# Fitting a helical minibinder to UPF0122 protein E7166_01410

The surface this binder covers is a largely helical stretch of UPF0122 protein E7166_01410, from the Terrabacteria group, where leucines, isoleucines and tyrosines lie among charged side chains. All structures and binding effects here are calculated, and only experiments could confirm them.

The target sequence, possibly one domain of the protein: MDSNTKLILLYDYYGELLTDKQKIYFEDYYFNNLTLSEISENNSVSRSAVQKQLKDIEDKLTNYEQKLQIIKRNKQIEKLLNKIDDSKLKNEISKLL

The 63-residue starting binder: MFRRLARRVRRIRRAVRKLARYARKIKNRPLRRILYEIIRLVAEMLRAIERFIEILKKEEEED

A model of the two together, with the target as the first chain:
């Protein structure tokens, strides 16, 4: 998985734990394809300040997974579910998670 | 932040209880083993989230 895809996955799981400002920076860069210059203009800060904010956000998201390991455990659970032949049971367990 | 995590903890705890009750009734040993492994992984997530909530509470009190 490339680093941008990994960060988007992390954001999908842990983005709700970020501040509103952090969410906007991340979404502007990764989802809305704004350049660092455009983000810096929108927020009246330097390009390097935007880079630092994005790096801090990326580190925060990575740290959440390091501490919580929800993505890792969900992948392990998915592998175990694939061993179950009963599709109704699979669906019921998937709904719980 | 605490509210979202607290809701997730409650949902995960309910899931663990439901799955544990179901697994105890399963006679098929290989299937029961898979269910217990899933329960273990979910319980580990629950403990990790609970520890994370405690860390956040301490940080809020110190700030």
């Amino acid at each position: 998985m490339d680093s941008n895809t990994k960060l988007i996955l992390l954001y999908d799981y842990y983005g709700e734990l970020l501040t509103d400002k952090q969410k906007i920076y991340f979404e502007d860069y990764y989802f809305n394809n704004l350049t660092l210059s455009e983000i810096s203009e929108n927020n009246s800060v330097s390009r390097s300040a935007v880079q630092k904010q994005l790096k801090d956000i990326e580190d925060k998201l990575t740290n959440y997974e390091q501490k919580l390991q929800i993505i890792k455990r969900n992948k392990q659970i998915e592998k175990l579910l694939n061993k179950i032949d009963d599709s109704k049971l699979k669906n019921e367990i998937s709904k719980l998670l | 932040m605490f509210r979202r995590l607290a809701r997730r903890v409650r949902r995960i705890r309910r899931a663990v209880r439901k799955l544990a009750r179901y697994a105890r009734k399963i006679k098929n040993r290989p299937l029961r083993r898979i269910l217990y492994e899933i329960i273990r992984l979910v319980a580990e997530m629950l403990r990790a989230i609970e520890r994370f909530i405690e860390i956040l509470k301490k940080e809020e009190e110190e700030d």

The binder meets the target mainly through two helices. Each variant is built from the parent, the best design so far, and compared with it. Replacements are always in the binder, and target residues are identified as such.

## 1. Positions 5, 35, 37 and 52

What happens with alanine in place of Leu5, isoleucine in place of Leu35, aspartate in place of Glu37 and leucine in place of Phe52? The variant is predicted to bind far worse, with no reliable pose. In the parent, Leu5 touches target Leu17, Glu37 touches target Leu80, and Phe52 rests on target Tyr64, Lys67 and Leu68. Shortening all three may remove too much packing.

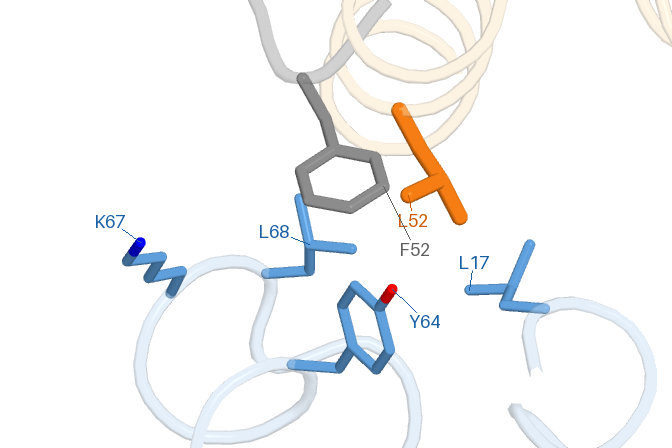
Leucine in place of Phe52 near target Leu17, Tyr64, Lys67 and Leu68, with the old side chain gray, the new orange and target residues blue. These views use one predicted model apiece and draw its polar contacts as dashes; the text goes by what most predictions agree on, which may be fewer bonds.

## 2. Position 52

How does lysine in place of Phe52 fare? It is expected to reduce affinity greatly, leaving no dependable pose. A flexible, charged chain is probably a poor substitute for a flat ring against target Tyr64 and Leu68.

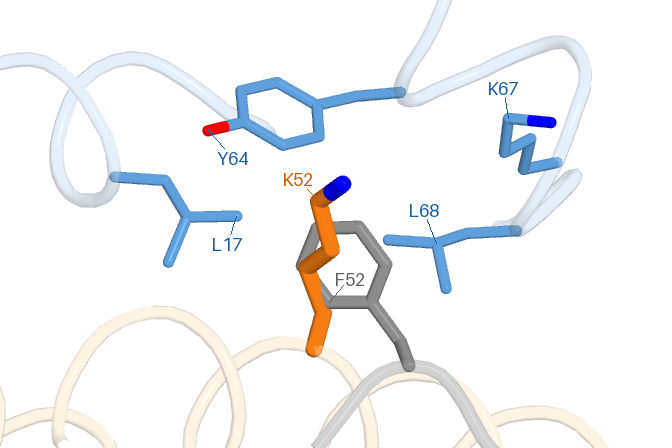
Lysine in place of Phe52, with target Leu17, Tyr64, Lys67 and Leu68.

## 3. Positions 38, 45 and 52

What about methionine in place of Ile38, glutamate in place of Met45 and tryptophan in place of Phe52? Predicted binding is about the same, so the parent stays. Tryptophan keeps target Leu68 and trades Tyr64 and Lys67 for Tyr14, Leu17 and Ile70. Met38 loses target Ile93, while Glu45 and binder Glu44 give up a contact and a salt bridge, respectively, with target Arg73. Gains and losses may cancel.

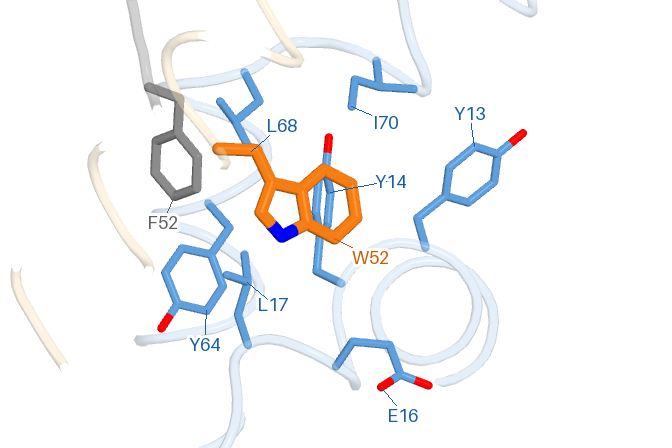
Tryptophan in place of Phe52, with target residues including Tyr14, Leu17, Leu68 and Ile70.

## 4. Position 52

What does leucine in place of Phe52 do alone? It is predicted to bind far worse, and no pose can be trusted. Leucine is hydrophobic but smaller, which suggests that the patch around target Tyr64 and Leu68 needs a ring's breadth. This replacement could by itself account for variant 1.

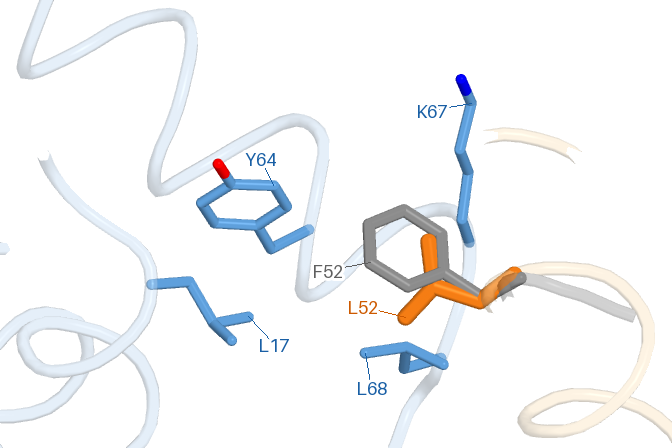
Leucine in place of Phe52, laid onto the parent's pose, with target Leu17, Tyr64, Lys67 and Leu68.

## 5. Positions 18, 22, 38 and 52

Now take tyrosine in place of Lys18, phenylalanine in place of Tyr22, alanine in place of Ile38 and tyrosine in place of Phe52: what follows? Expected affinity falls sharply, and the pose is unresolved. Alanine probably cannot fill Ile38's space against target Leu80, Leu81 and Ile93, and Tyr52 brings a hydroxyl to a mostly nonpolar patch. Neither effect is isolated.

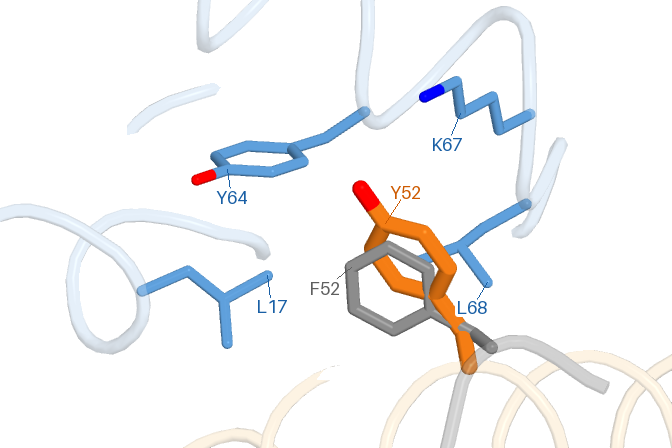
Tyrosine in place of Phe52, with target Leu17, Tyr64, Lys67 and Leu68.

## 6. Position 18

What comes of isoleucine in place of Lys18? This variant is predicted to bind better and becomes the parent. On the first helix, lysine only grazes target Leu96, whereas isoleucine packs against it, plausibly extending the hydrophobic interface.

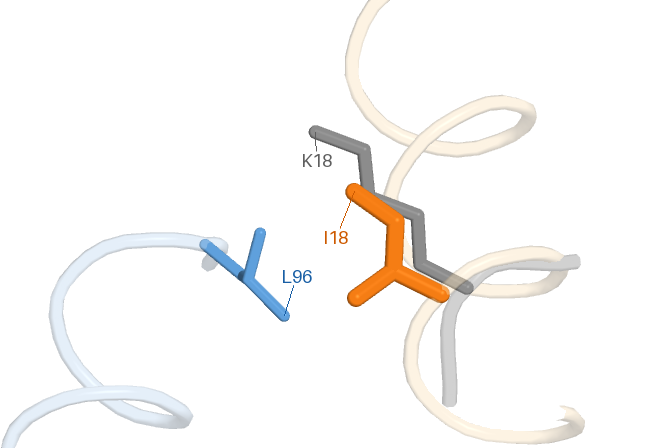
Isoleucine in place of Lys18, beside target Leu96.

## 7. Positions 8, 11 and 41

How do lysine in place of Arg8, alanine in place of Arg11 and glutamine in place of Leu41 compare? Expected affinity hardly moves, and the parent is kept. Both arginines have only glancing contacts to lose. Gln41 still lies against target Gln76 and Ile77 and adds a hydrogen bond to target Arg73, perhaps offsetting the loss of binder Glu44's salt bridge there.

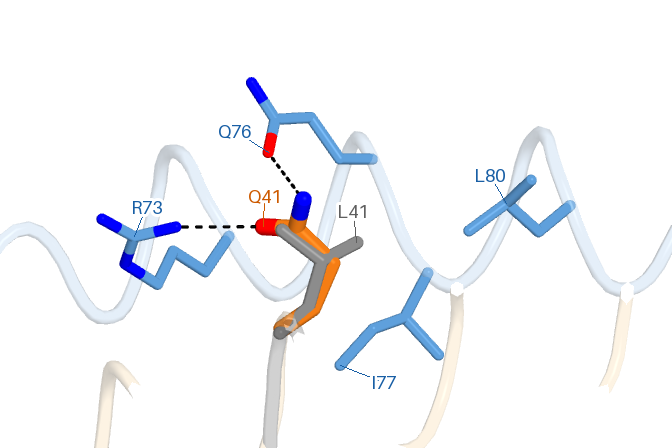
Glutamine in place of Leu41, with target Arg73, Gln76, Ile77 and Leu80.

## 8. Positions 2, 41 and 45

What of leucine in place of Phe2, isoleucine in place of Leu41 and glycine in place of Met45? Together they are expected to enhance affinity, and all three are carried forward. Ile41 keeps target Ile77 and exchanges Gln76 for Arg73. Position 2 has no lasting contact, Gly45 gives up methionine's packing on target Ile70 and Arg73, and binder Glu44 loses its salt bridge. These contacts do not explain the gain.

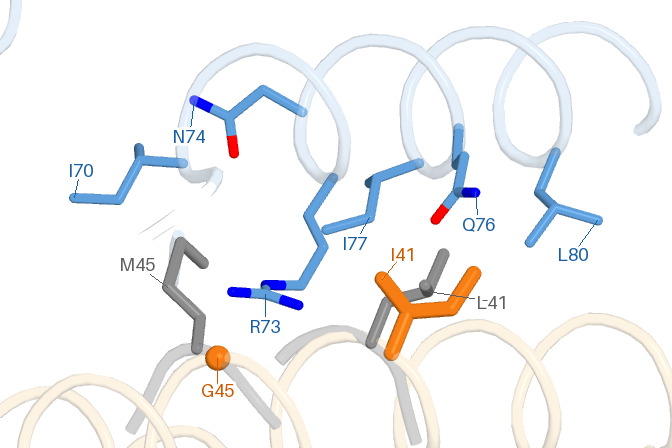
Isoleucine in place of Leu41 and glycine in place of Met45, with target residues including Ile70, Arg73, Gln76 and Ile77.

## 9. Positions 4, 42 and 44

What results from glutamate in place of Arg4, isoleucine in place of Val42 and glutamine in place of Glu44? The variant is predicted to bind much like the parent, which remains. Glu4 loses a hydrogen bond to the backbone of target Glu16 but removes a positive charge near target Lys23, possibly an even trade. The other two positions keep their contacts.

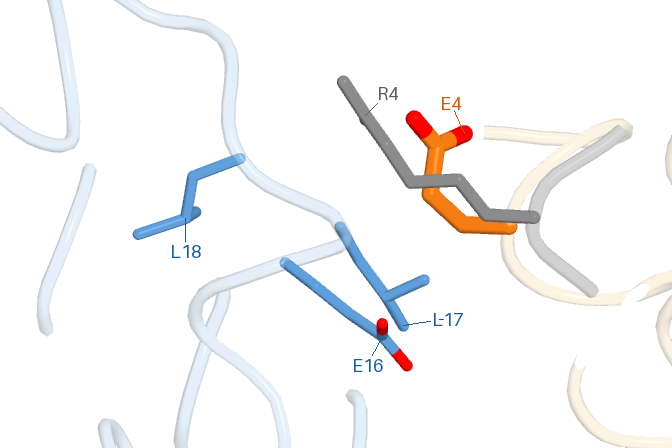
Glutamate in place of Arg4, with target Glu16, Leu17 and Leu18.

## 10. Positions 26, 38, 41 and 45

Where do valine in place of Ile26, glutamine in place of Ile38, leucine in place of Ile41 and aspartate in place of Gly45 lead? The variant is predicted to bind far worse, in a different pose. Asp45 forms a salt bridge with target Arg73, but Gln38 loses target Leu81, and Val26 and Leu41 make no persistent contact. The charge pair apparently cannot repay the lost packing.

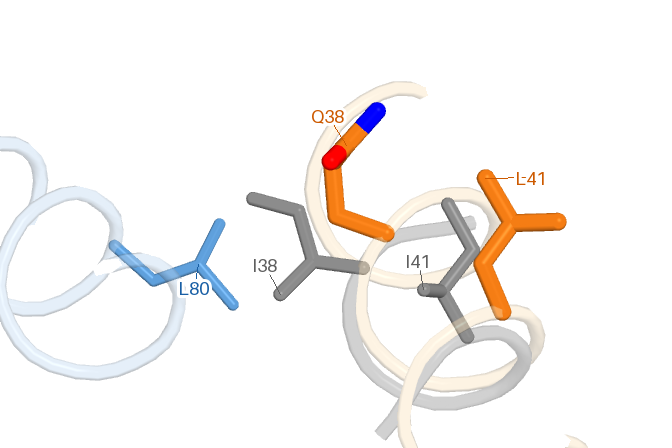
Glutamine in place of Ile38 and leucine in place of Ile41 near target Leu80, with the parent laid onto the new pose.

## 11. Position 7

What is the effect of aspartate in place of Arg7? Predicted affinity is essentially unchanged, as is the choice of parent. Neither side chain holds a contact with the target, which probably explains why reversing the charge matters little.

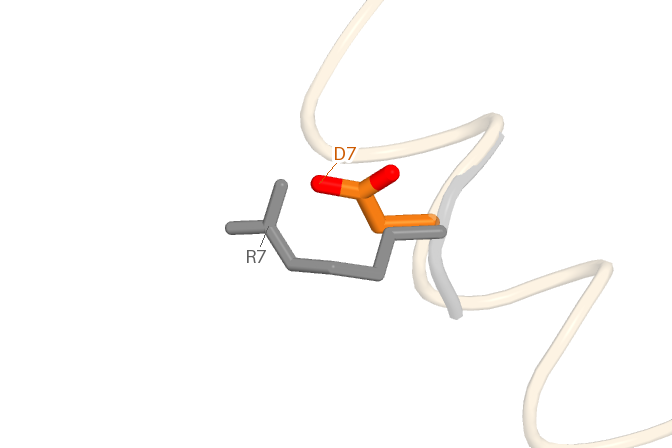
Aspartate in place of Arg7, with no target residue close enough to draw.

## 12. Positions 22, 38 and 44

And phenylalanine in place of Tyr22, glutamate in place of Ile38 and isoleucine in place of Glu44? This set is expected to reduce affinity. The pose shifts, Phe22 settles against target Ile84, Asp86 and Leu89, and Ile44 has no stable contact. Glu38 pairs with target Lys83 but loses Leu81, again suggesting that a salt bridge is a poor exchange for hydrophobic packing.

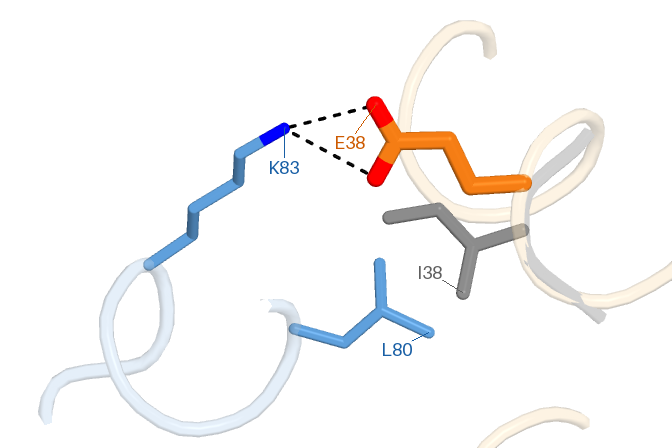
Glutamate in place of Ile38 near target Leu80 and Lys83, with the parent laid onto the new pose.

## 13. Position 15

What does isoleucine in place of Ala15 bring? Predicted binding stays level, and the replacement is not kept. The larger side chain reaches target Ile93 and Leu97 as well as Leu96, but binder Leu19 loses target Leu96. Packing may simply be redistributed.

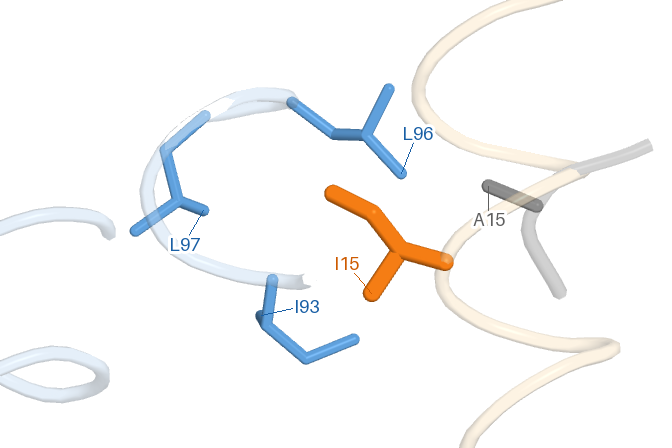
Isoleucine in place of Ala15, with target Ile93, Leu96 and Leu97.

## 14. Positions 15, 39 and 42

What if isoleucine in place of Ala15 comes with leucine in place of Ile39 and alanine in place of Val42? The combination is predicted to bind better and becomes the parent. Ile15 meets target Ile93 and Leu96, Ala42 lets go of target Leu97, and position 39 stays off the interface. The pose shifts, and binder Arg4 gains a salt bridge with target Asp12. Since Ile15 alone is neutral, the smaller residue at 42 may be making room for it.

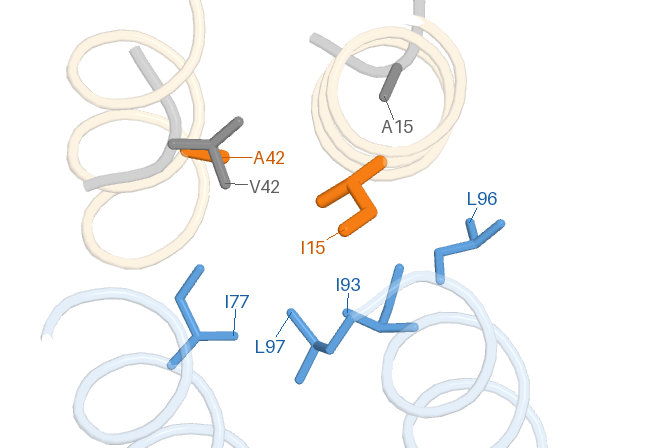
Isoleucine in place of Ala15 and alanine in place of Val42, with target Ile77, Ile93, Leu96 and Leu97.

## 15. Positions 15, 37 and 41

How does the binder take tryptophan in place of Ile15, leucine in place of Glu37 and serine in place of Ile41? It is predicted to bind much worse, without a credible pose. Tryptophan may crowd target Ile93 and Leu96, while serine may be too small to cover target Arg73 and Ile77. Leu37's part, beside target Leu80, is unclear.

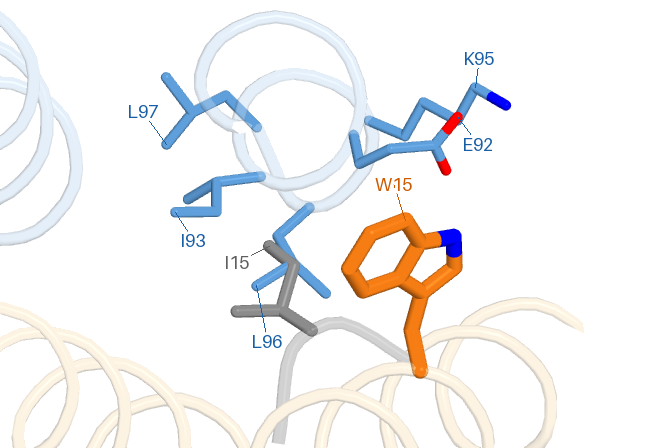
Tryptophan in place of Ile15, with target residues including Ile93, Leu96 and Leu97.

## 16. Positions 35, 38 and 49

What happens with tryptophan in place of Leu35, tyrosine in place of Ile38 and valine in place of Ile49? They are expected to reduce affinity steeply, and no convincing pose emerges. Ile38 already fits against target Ile77, Leu80 and Leu81, so two new rings on this helical turn may overfill the space. Valine may also weaken the contact with target Ile70.

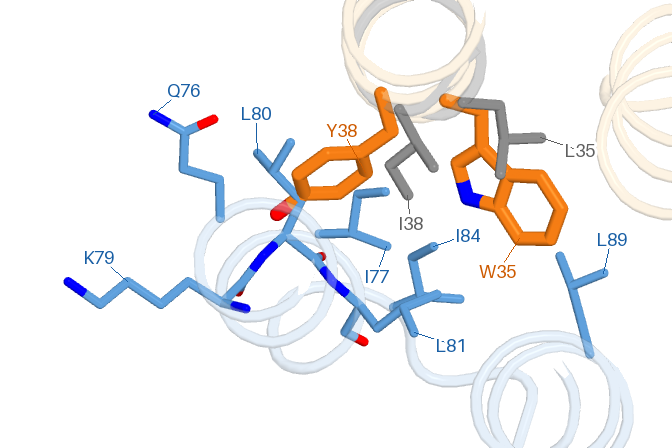
Tyrosine in place of Ile38 and tryptophan in place of Leu35, laid onto the parent's pose, with target residues including Ile77, Leu80, Leu81 and Ile84.

## 17. Positions 6, 8, 14 and 35

What about lysine in place of Ala6, valine in place of Arg8, glutamate in place of Arg14 and valine in place of Leu35? These are expected to enhance affinity, giving a new parent. Their own contacts change little: Val8 still meets target Tyr13 and Ile70, and Glu14 still meets target Leu96. However, binder Leu5 gains target Tyr14 and Leu68, and binder Leu19 gains target Leu89. The first helix may seat more snugly, though no single replacement can be credited.

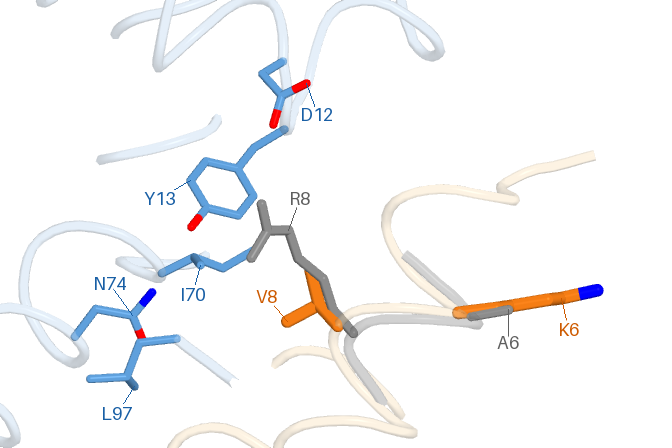
Valine in place of Arg8 and lysine in place of Ala6, with target residues including Asp12, Tyr13 and Ile70.

## 18. Position 34

How does threonine in place of Ile34 compare? It is predicted to bind about equally well, so isoleucine stays. Threonine loses target Lys83 but keeps Leu80 and Ile84, perhaps because it shares isoleucine's branched shape.

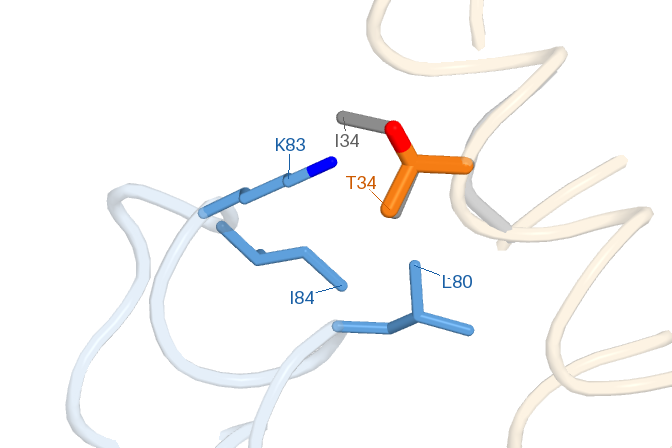
Threonine in place of Ile34, with target Leu80, Lys83 and Ile84.

## 19. Positions 18, 19, 49 and 52

What follows from lysine in place of Ile18, asparagine in place of Leu19, proline in place of Ile49 and tyrosine in place of Phe52? The variant is predicted to bind far worse. In a shifted pose, Lys18 trades packing on target Ile93 for a salt bridge with Glu92, and Asn19 loses its hold on target Leu89 and Ile93. Tyr52 loses target Leu17 and Tyr64, while Pro49 leaves target Ile70 and may distort its helix.

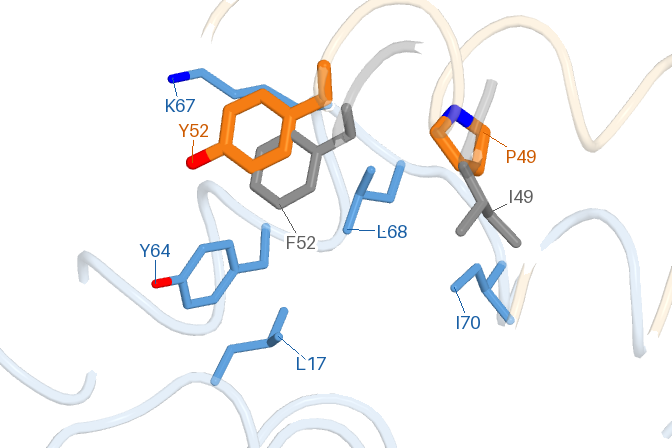
Tyrosine in place of Phe52 and proline in place of Ile49, with target Leu17, Tyr64, Lys67, Leu68 and Ile70.

## What this target wants

The best design is variant 17, which accumulates the replacements of variants 6, 8, 14 and 17. It is predicted to bind far better than the start, with a confidently modelled interface.

Its sequence: MLRRLKRVVRRIREIVRILARYARKIKNRPLRRIVYEILRIAAEGLRAIERFIEILKKEEEED

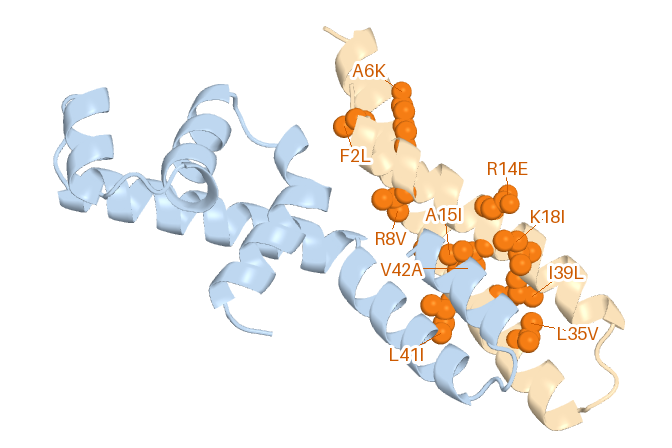
The final complex, with the target pale blue, the binder pale orange and side chains that differ from the start as orange spheres.

The predictions favor a hydrophobic face spanning both binder helices. On the first, Leu5 and Val8 cover target Tyr13, Tyr14, Leu17, Leu68 and Ile70, while Ile15, Ile18 and Leu19 cover target Leu89, Ile93 and Leu96. Ile18 is the one gain shown in isolation, and Ile15 appears in an improved design only alongside Leu39 and Ala42. At the edges, binder Arg4 pairs with target Asp12, and binder Tyr22 hydrogen-bonds to target Asp86.

On the second helix, the predictions favor medium-sized nonpolar side chains at 38, 41 and 49, against target Ile70, Ile77, Leu80 and Leu81. Position 52 appears to need a large ring against target Leu17, Tyr64 and Leu68: phenylalanine, or possibly tryptophan. Positions 7 and 34 are more forgiving.

The predictions argue most clearly against leucine or lysine at 52. From combined replacements only, they also discourage tyrosine there, tiny, polar or aromatic residues at 38, tryptophan at 15 or 35, proline at 49, and salt bridges gained at the cost of hydrophobic packing.